Designing a nanobody against an HPr domain-containing protein

Target, an HPr domain-containing protein: MTKYTVLLNSIEKIKAFVKTITRYPYDFDLVSGRYTIDAKSIMGIFSLDLSCPLELCVYSDGDEKLKEELAPYLEKKGA

Starting nanobody, numbered sequentially along its chain: QVQLQESGGGLVQAGGSLRLSCAASGSTSSISVMGWYRQAPGKEREFVAAIKSSGFTIYADSVKGRFTISRDNAKNTVYLQMNSLKPEDTAVYYCAVRLRGSYSKLYWGQGTQVTVSS

This is the structural model for those sequences.
Amino acid sequence: MTKYTVLLNSIEKIKAFVKTITRYPYDFDLVSGRYTIDAKSIMGIFSLDLSCPLELCVYSDGDEKLKEELAPYLEKKGA
Amino acid sequence: QVQLQESGGGLVQAGGSLRLSCAASGSTSSISVMGWYRQAPGKEREFVAAIKSSGFTIYADSVKGRFTISRDNAKNTVYLQMNSLKPEDTAVYYCAVRLRGSYSKLYWGQGTQVTVSS
């Protein structure tokens, strides 16, 4: 299981993110506080507070292509 | 426990319009998001549109500009106004809702057939 921190703070990001991960066979969970939802569900994502970073849990042994494709959605830490 | 009843489907010529309705009943006070999916024969069910109780909306790219989702919070009813219909819009349209406060799957209606002839 691999974890990422993602920011899905626009409608276009939500649509593109779901389209990307739906091409993969893995289970994907988004966690926001005590809520966990299926990350492939647009209605599930839309129900969350999207102004905040979310934890993405990917149930795989690691996938370098997926990691590259997730890069646009990762939270960027500023200094 | 939520029950969903769709209506408004039917047969229409390309370029025409239909308005779908979906009324939710039961434990409706916790509904956070209402929306529509569709499934054409031999294809996977695909997202169409969703609306929050606040009125914020999201649309699939294939329907944006042609379809308008709206809701009446007092009636727990969601509507889908479908304009400029194309043969590729032919599908069974399913109402879906998500409840606040727990991890749960969507609640689904039985579906209503929309057929767009050329």

All structures here are models, so every effect on binding is a prediction rather than a measurement.

When Y103P is applied to the starting nanobody, our first reference, predicted binding is essentially unchanged. In the binder's CDR3, Tyr103 lies against target Thr36, while proline touches the neighboring Tyr35 on the same strand. One contact seems to substitute for the other, and the reference stays.

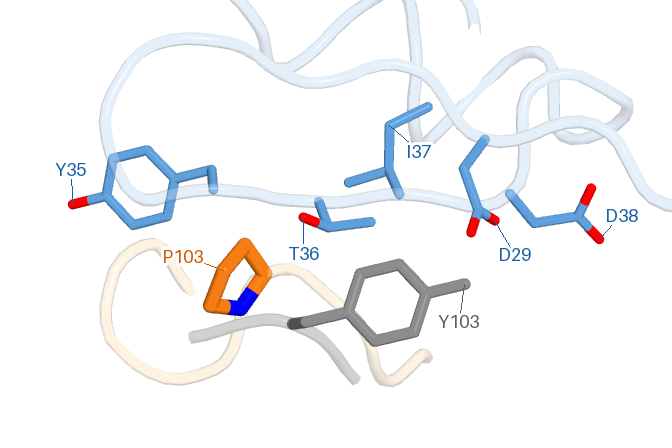
Y103P near target Tyr35, Thr36 and Ile37, with the old side chain gray, the new one orange and target residues blue. Dashes in these pictures mark polar contacts in a single prediction; the text counts only contacts that most of the models share.

Summary for F56L with L106Y: a neutral change in the prediction. Leucine at CDR2 position 56 touches target Phe46, as phenylalanine did. In CDR3, Tyr106 keeps the leucine's contact with target Met43 and adds hydrogen bonds to Ser41 and the Gly44 backbone, while binder Arg98 gains one to target Ser47. These bonds may only repay the cost of taking polar groups out of water. Neither mutation is kept.

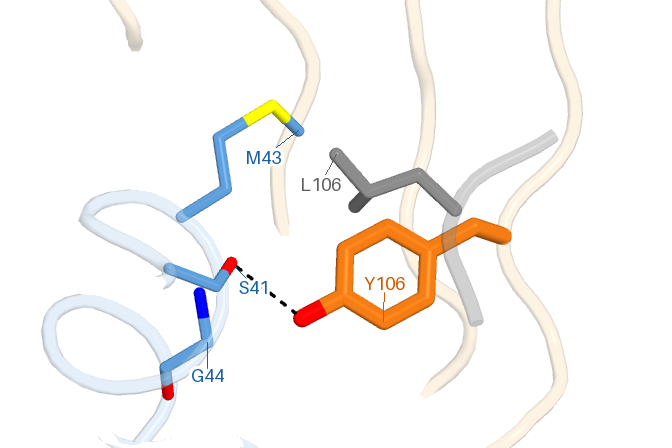
L106Y beside target Ser41, Met43 and Gly44.

Adding V33F and I58Q to the binder should make binding far weaker. In the reference, CDR1 Val33 rests on target Met43, Phe46 and Ser47, and CDR2 Ile58 on Ile11, Lys15, Ile42 and Phe46. The mutant has no reliable bound model. Extra bulk at 33, polarity at 58, or both could be responsible.

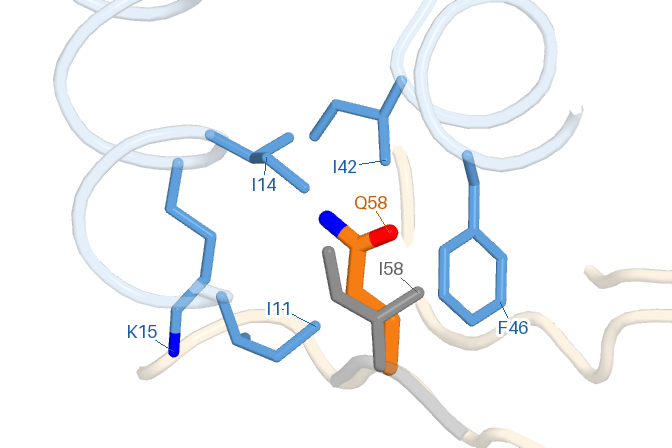
I58Q overlaid on the reference pose, near target Ile11, Lys15, Ile42 and Phe46.

When V33Y is applied, the modelled interaction weakens sharply. Again no dependable binding arrangement emerges. Valine fits against the target helix bearing Met43 and Phe46, and an aromatic ring probably needs more room than is available, which would also fit the mutant containing V33F.

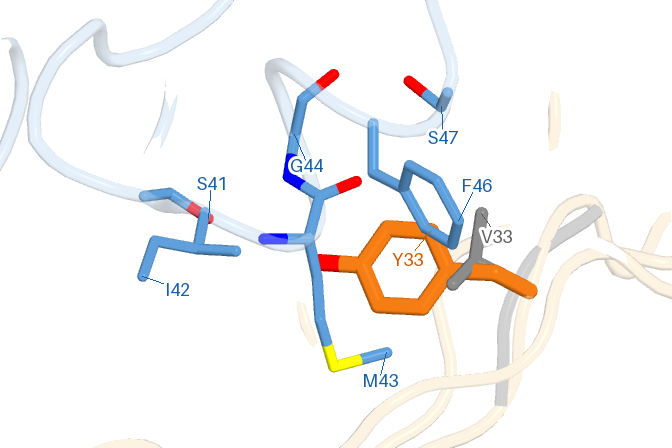
V33Y overlaid on the reference pose, near target Met43, Phe46 and Ser47.

Summary for G35P: a large predicted setback. Binder Gly35, in CDR1, only grazes target Met43, and the mutant cannot be placed with confidence. So slight a contact explains little. Proline may instead distort the binder's backbone or crowd the space that glycine leaves open.

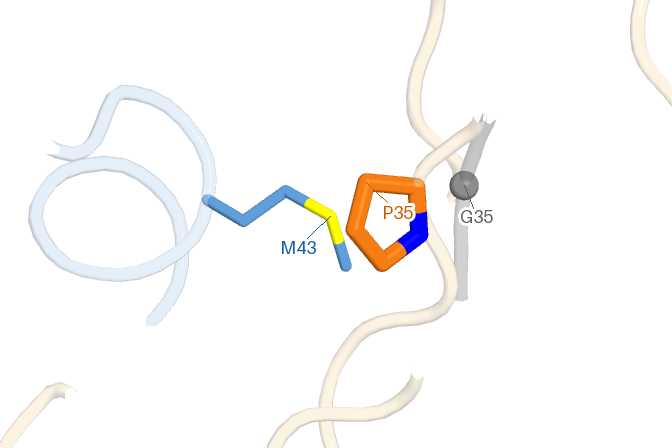
G35P overlaid on the reference pose, near target Met43.

Adding R98I to the binder is predicted to make binding much tighter. Arg98, in CDR3, contacts target Gly44 and Ser47; isoleucine keeps both and also reaches Met43. Elsewhere, binder Ala50 meets target Met43, binder Arg100 meets target Tyr35, and binder Ser104 forms a backbone-to-backbone hydrogen bond with target Thr36. A compact hydrophobic side chain plausibly suits this uncharged helix face better than a long, charged one. This mutant becomes the reference.

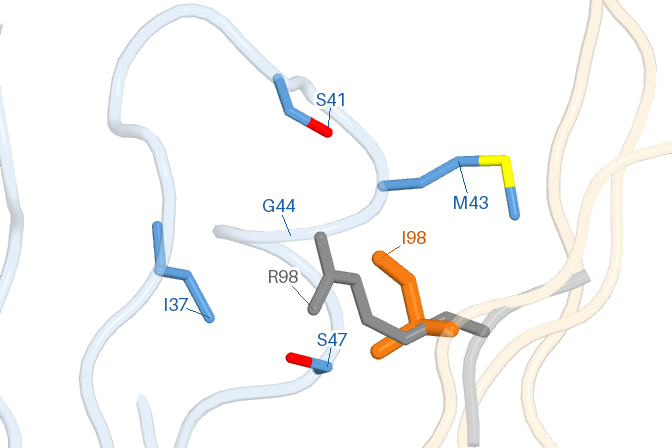
R98I beside target Met43, Gly44 and Ser47.

When I58N is applied, predicted affinity falls steeply. Of the isoleucine's target partners, Ile11, Lys15, Ile42 and Phe46, asparagine retains only Phe46. A short polar amide seems a poor cover for this largely hydrophobic patch, and a new hydrogen bond from binder Arg100 to the backbone of target Ser47 does not make up for it.

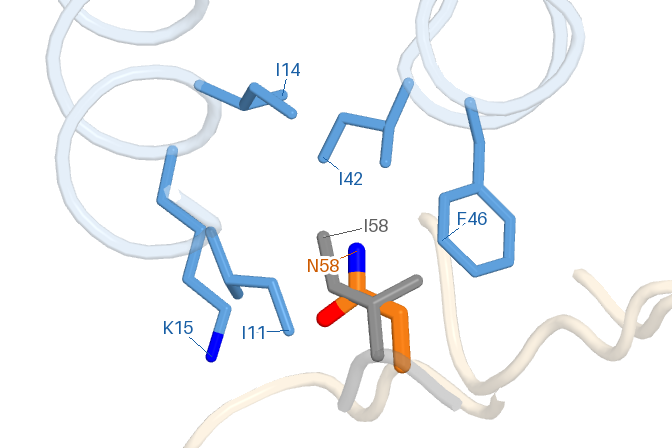
I58N among target Ile11, Lys15, Ile42 and Phe46.

Summary for V97I: no real change in computed binding. Either side chain at this CDR3 position only brushes target Met43, so the extra carbon has little to offer. Binder Asp61 also comes near the like-charged target Glu12, with no evident net cost. The reference keeps valine.

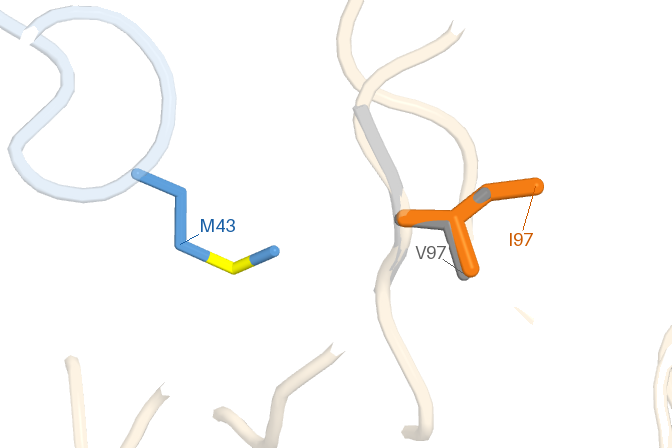
V97I near target Met43.

Adding I58V to the binder should make binding weaker. Valine holds on to target Ile11 and Phe46 but loses Lys15 and Ile42. The penalty is milder than with asparagine, suggesting that position 58 needs both hydrophobic character and enough length to span the patch.

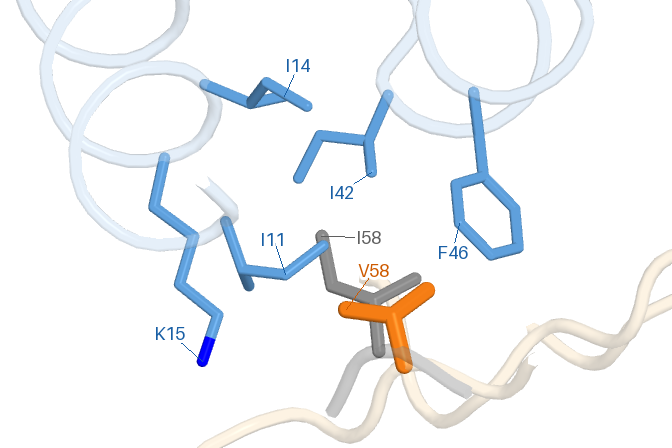
I58V among target Ile11, Lys15, Ile42 and Phe46.

When A50N is applied, the predicted association is much poorer. The methyl group of Ala50, in CDR2, sits against target Met43 and Phe46, whereas the mutant yields no trustworthy complex. Asparagine is probably too large or too polar for a spot beside these two hydrophobic residues.

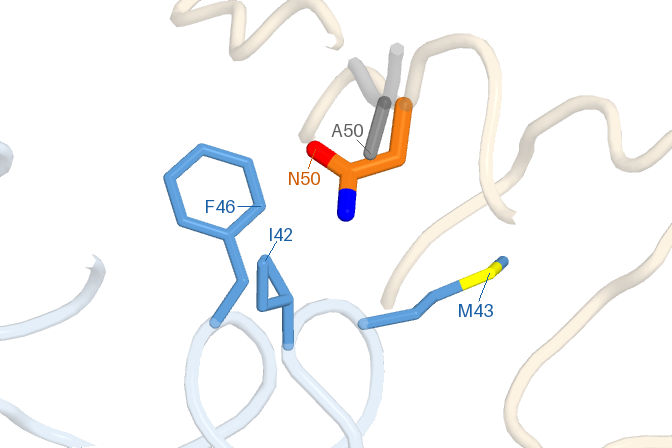
A50N overlaid on the reference pose, near target Ile42, Met43 and Phe46.

Summary for F56L with Y103P: a predicted improvement. Phe56 only skims target Phe46 in the current reference, and leucine makes fuller contact. Pro103 exchanges the tyrosine's contact with target Thr36 for Tyr35, Ile37 and the loop residue Leu48, good nonpolar partners for its ring. Binder Ile58 gains target Ile14, and binder Lys64 forms a salt bridge with target Glu12. Some contacts lapse: binder Ala50 with target Met43, Ile98 with Gly44, and Arg100 with Tyr35.

Both mutations appeared earlier in neutral mutants lacking R98I, so their value may depend on that background or on each other. Neither can be credited alone, and both pass into the new reference.

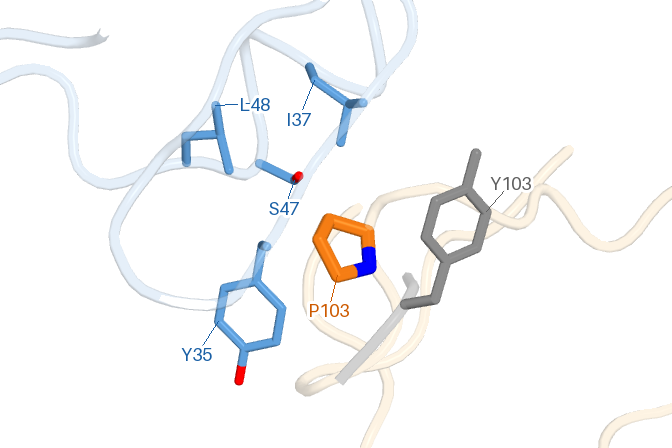
Y103P near target Tyr35, Ile37 and Leu48, with the previous binder overlaid on the new pose.

Adding I58M to the binder should leave binding about the same. Methionine keeps target Ile11, Lys15 and Phe46, and trades Ile14 for Ile42. A long hydrophobic side chain apparently covers the patch as well as isoleucine does, consistent with the valine and asparagine results. Ile58 stays.

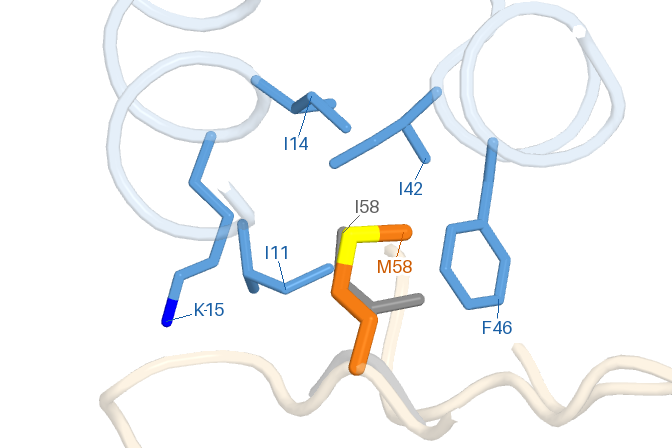
I58M among target Ile11, Ile14, Lys15, Ile42 and Phe46.

When S104K is applied, binding is expected to weaken. Ser104, in CDR3, makes only glancing contact with target Thr36 and Ile37, while lysine lies against Thr36. The contacts do not explain the loss, though a charge with no partner beside this strand may be costly.

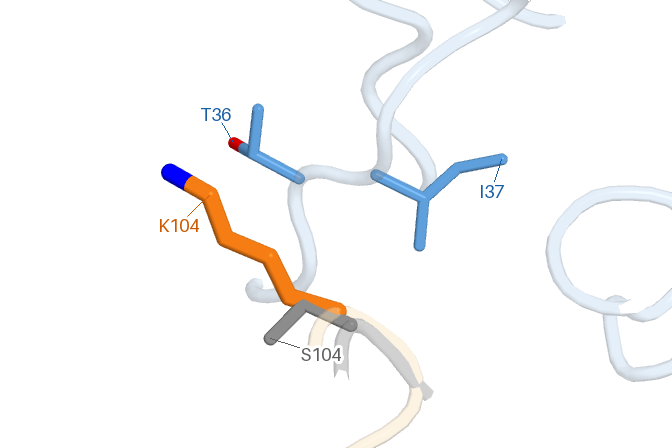
S104K beside target Thr36 and Ile37.

Summary for L56Q with G101A: neutral, by prediction. Glutamine still touches target Phe46, and CDR3 position 101 remains at the fringe of target Tyr35. Binder Pro103 loses target Leu48 without an evident net penalty. Position 56 thus seems to accept a polar residue, at least in this pairing. The reference is retained.

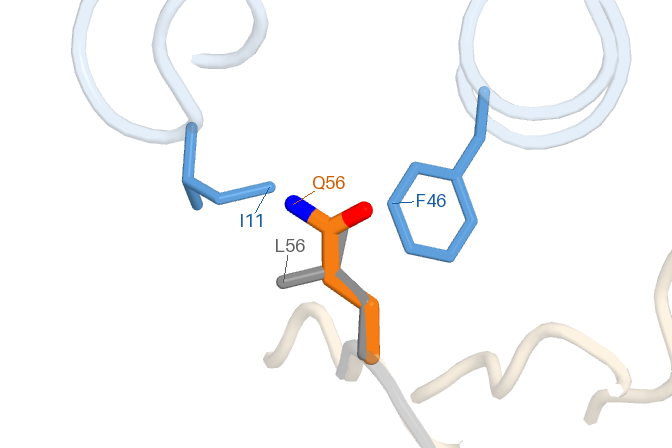
L56Q near target Ile11 and Phe46.

Adding K52M and P103V to the binder should make binding much weaker. In CDR2, Lys52 both rests on target Phe46 and donates a hydrogen bond to its backbone; the methionine side chain can do only the first. Val103 gives up the proline's fit against target Tyr35, Ile37 and Leu48, and merely brushes Thr36 and Ile37. Either loss could matter, and this mutant cannot separate them.

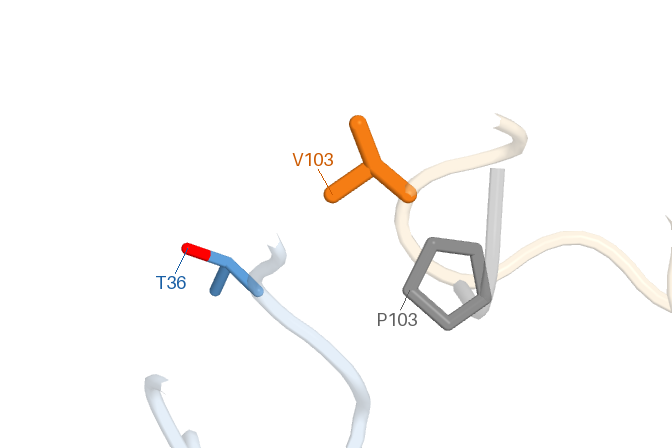
P103V near target Thr36, with the previous binder overlaid on the new pose.

When V33I and I51V are applied, modelled binding weakens. Binder Ile33 touches the same target residues as valine, Met43, Phe46 and Ser47, and CDR2 position 51 has little contact with Phe46 either way. The contacts offer no explanation. Crowding at 33 would agree with the aromatic mutants, but I51V could also disturb the binder's own packing.

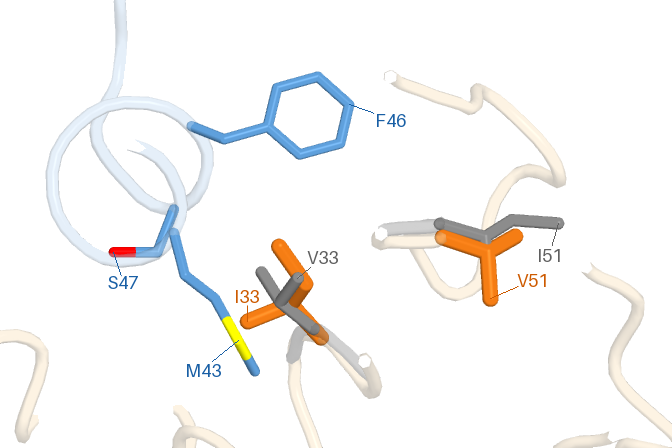
V33I and I51V near target Met43, Phe46 and Ser47.

Summary for I98L with S104P: a predicted setback. Leu98 keeps target Met43 but loses Ser47. Pro104 settles against target Ile37, while binder Pro103 loses Tyr35 and Ile37, and binder Phe47 loses target Met43. Consecutive prolines may reshape CDR3, or leucine's different branching may fit the helix less well; the two effects are not separable here.

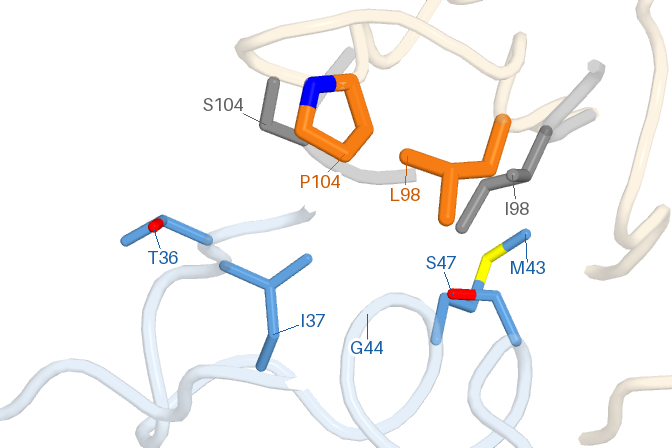
I98L and S104P near target Thr36, Ile37, Met43, Gly44 and Ser47.

The best design overall carries F56L, R98I and Y103P. It is predicted to bind far better than the starting nanobody, with moderate confidence in the modelled interface.

Final sequence: QVQLQESGGGLVQAGGSLRLSCAASGSTSSISVMGWYRQAPGKEREFVAAIKSSGLTIYADSVKGRFTISRDNAKNTVYLQMNSLKPEDTAVYYCAVILRGSPSKLYWGQGTQVTVSS

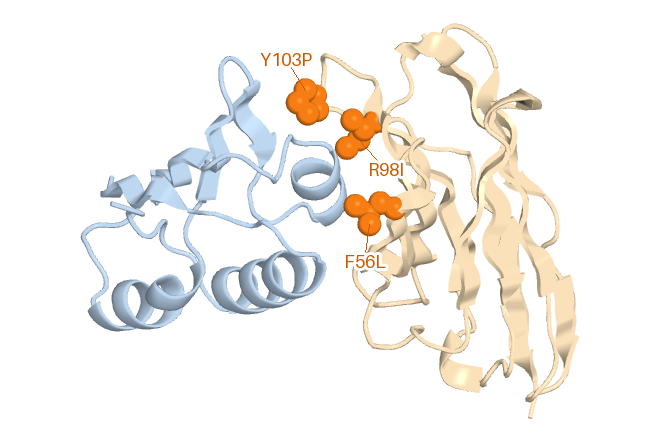
The final complex, with the target pale blue, the binder pale orange and side chains that differ from the start as orange spheres.

The predictions favor a binder that surrounds target Met43 and Phe46 with well-fitted nonpolar side chains. Binder Val33, Tyr37, Phe47, Ala96, Ile98 and Leu106 enclose Met43, with isoleucine strongly preferred to arginine at 98. Around Phe46, the models favor small residues at 33 and 50 and a sizable hydrophobic one, isoleucine or methionine, at 58, which also reaches target Ile11 and Lys15. Position 56 appears more tolerant. Alongside Leu56 and Ile98, proline at 103 suits target Tyr35, Ile37 and Leu48.

The favored design also has a hydrogen bond from binder Lys52 to the backbone of target Phe46, another from the binder Tyr59 backbone to target Lys15, and salt bridges from binder Asp61 and Lys64 to target Lys15 and Glu12, respectively, though none is tested in isolation. The predictions argue against aromatic bulk at binder position 33, proline at 35, asparagine at 50, short side chains at 58 and lysine at 104.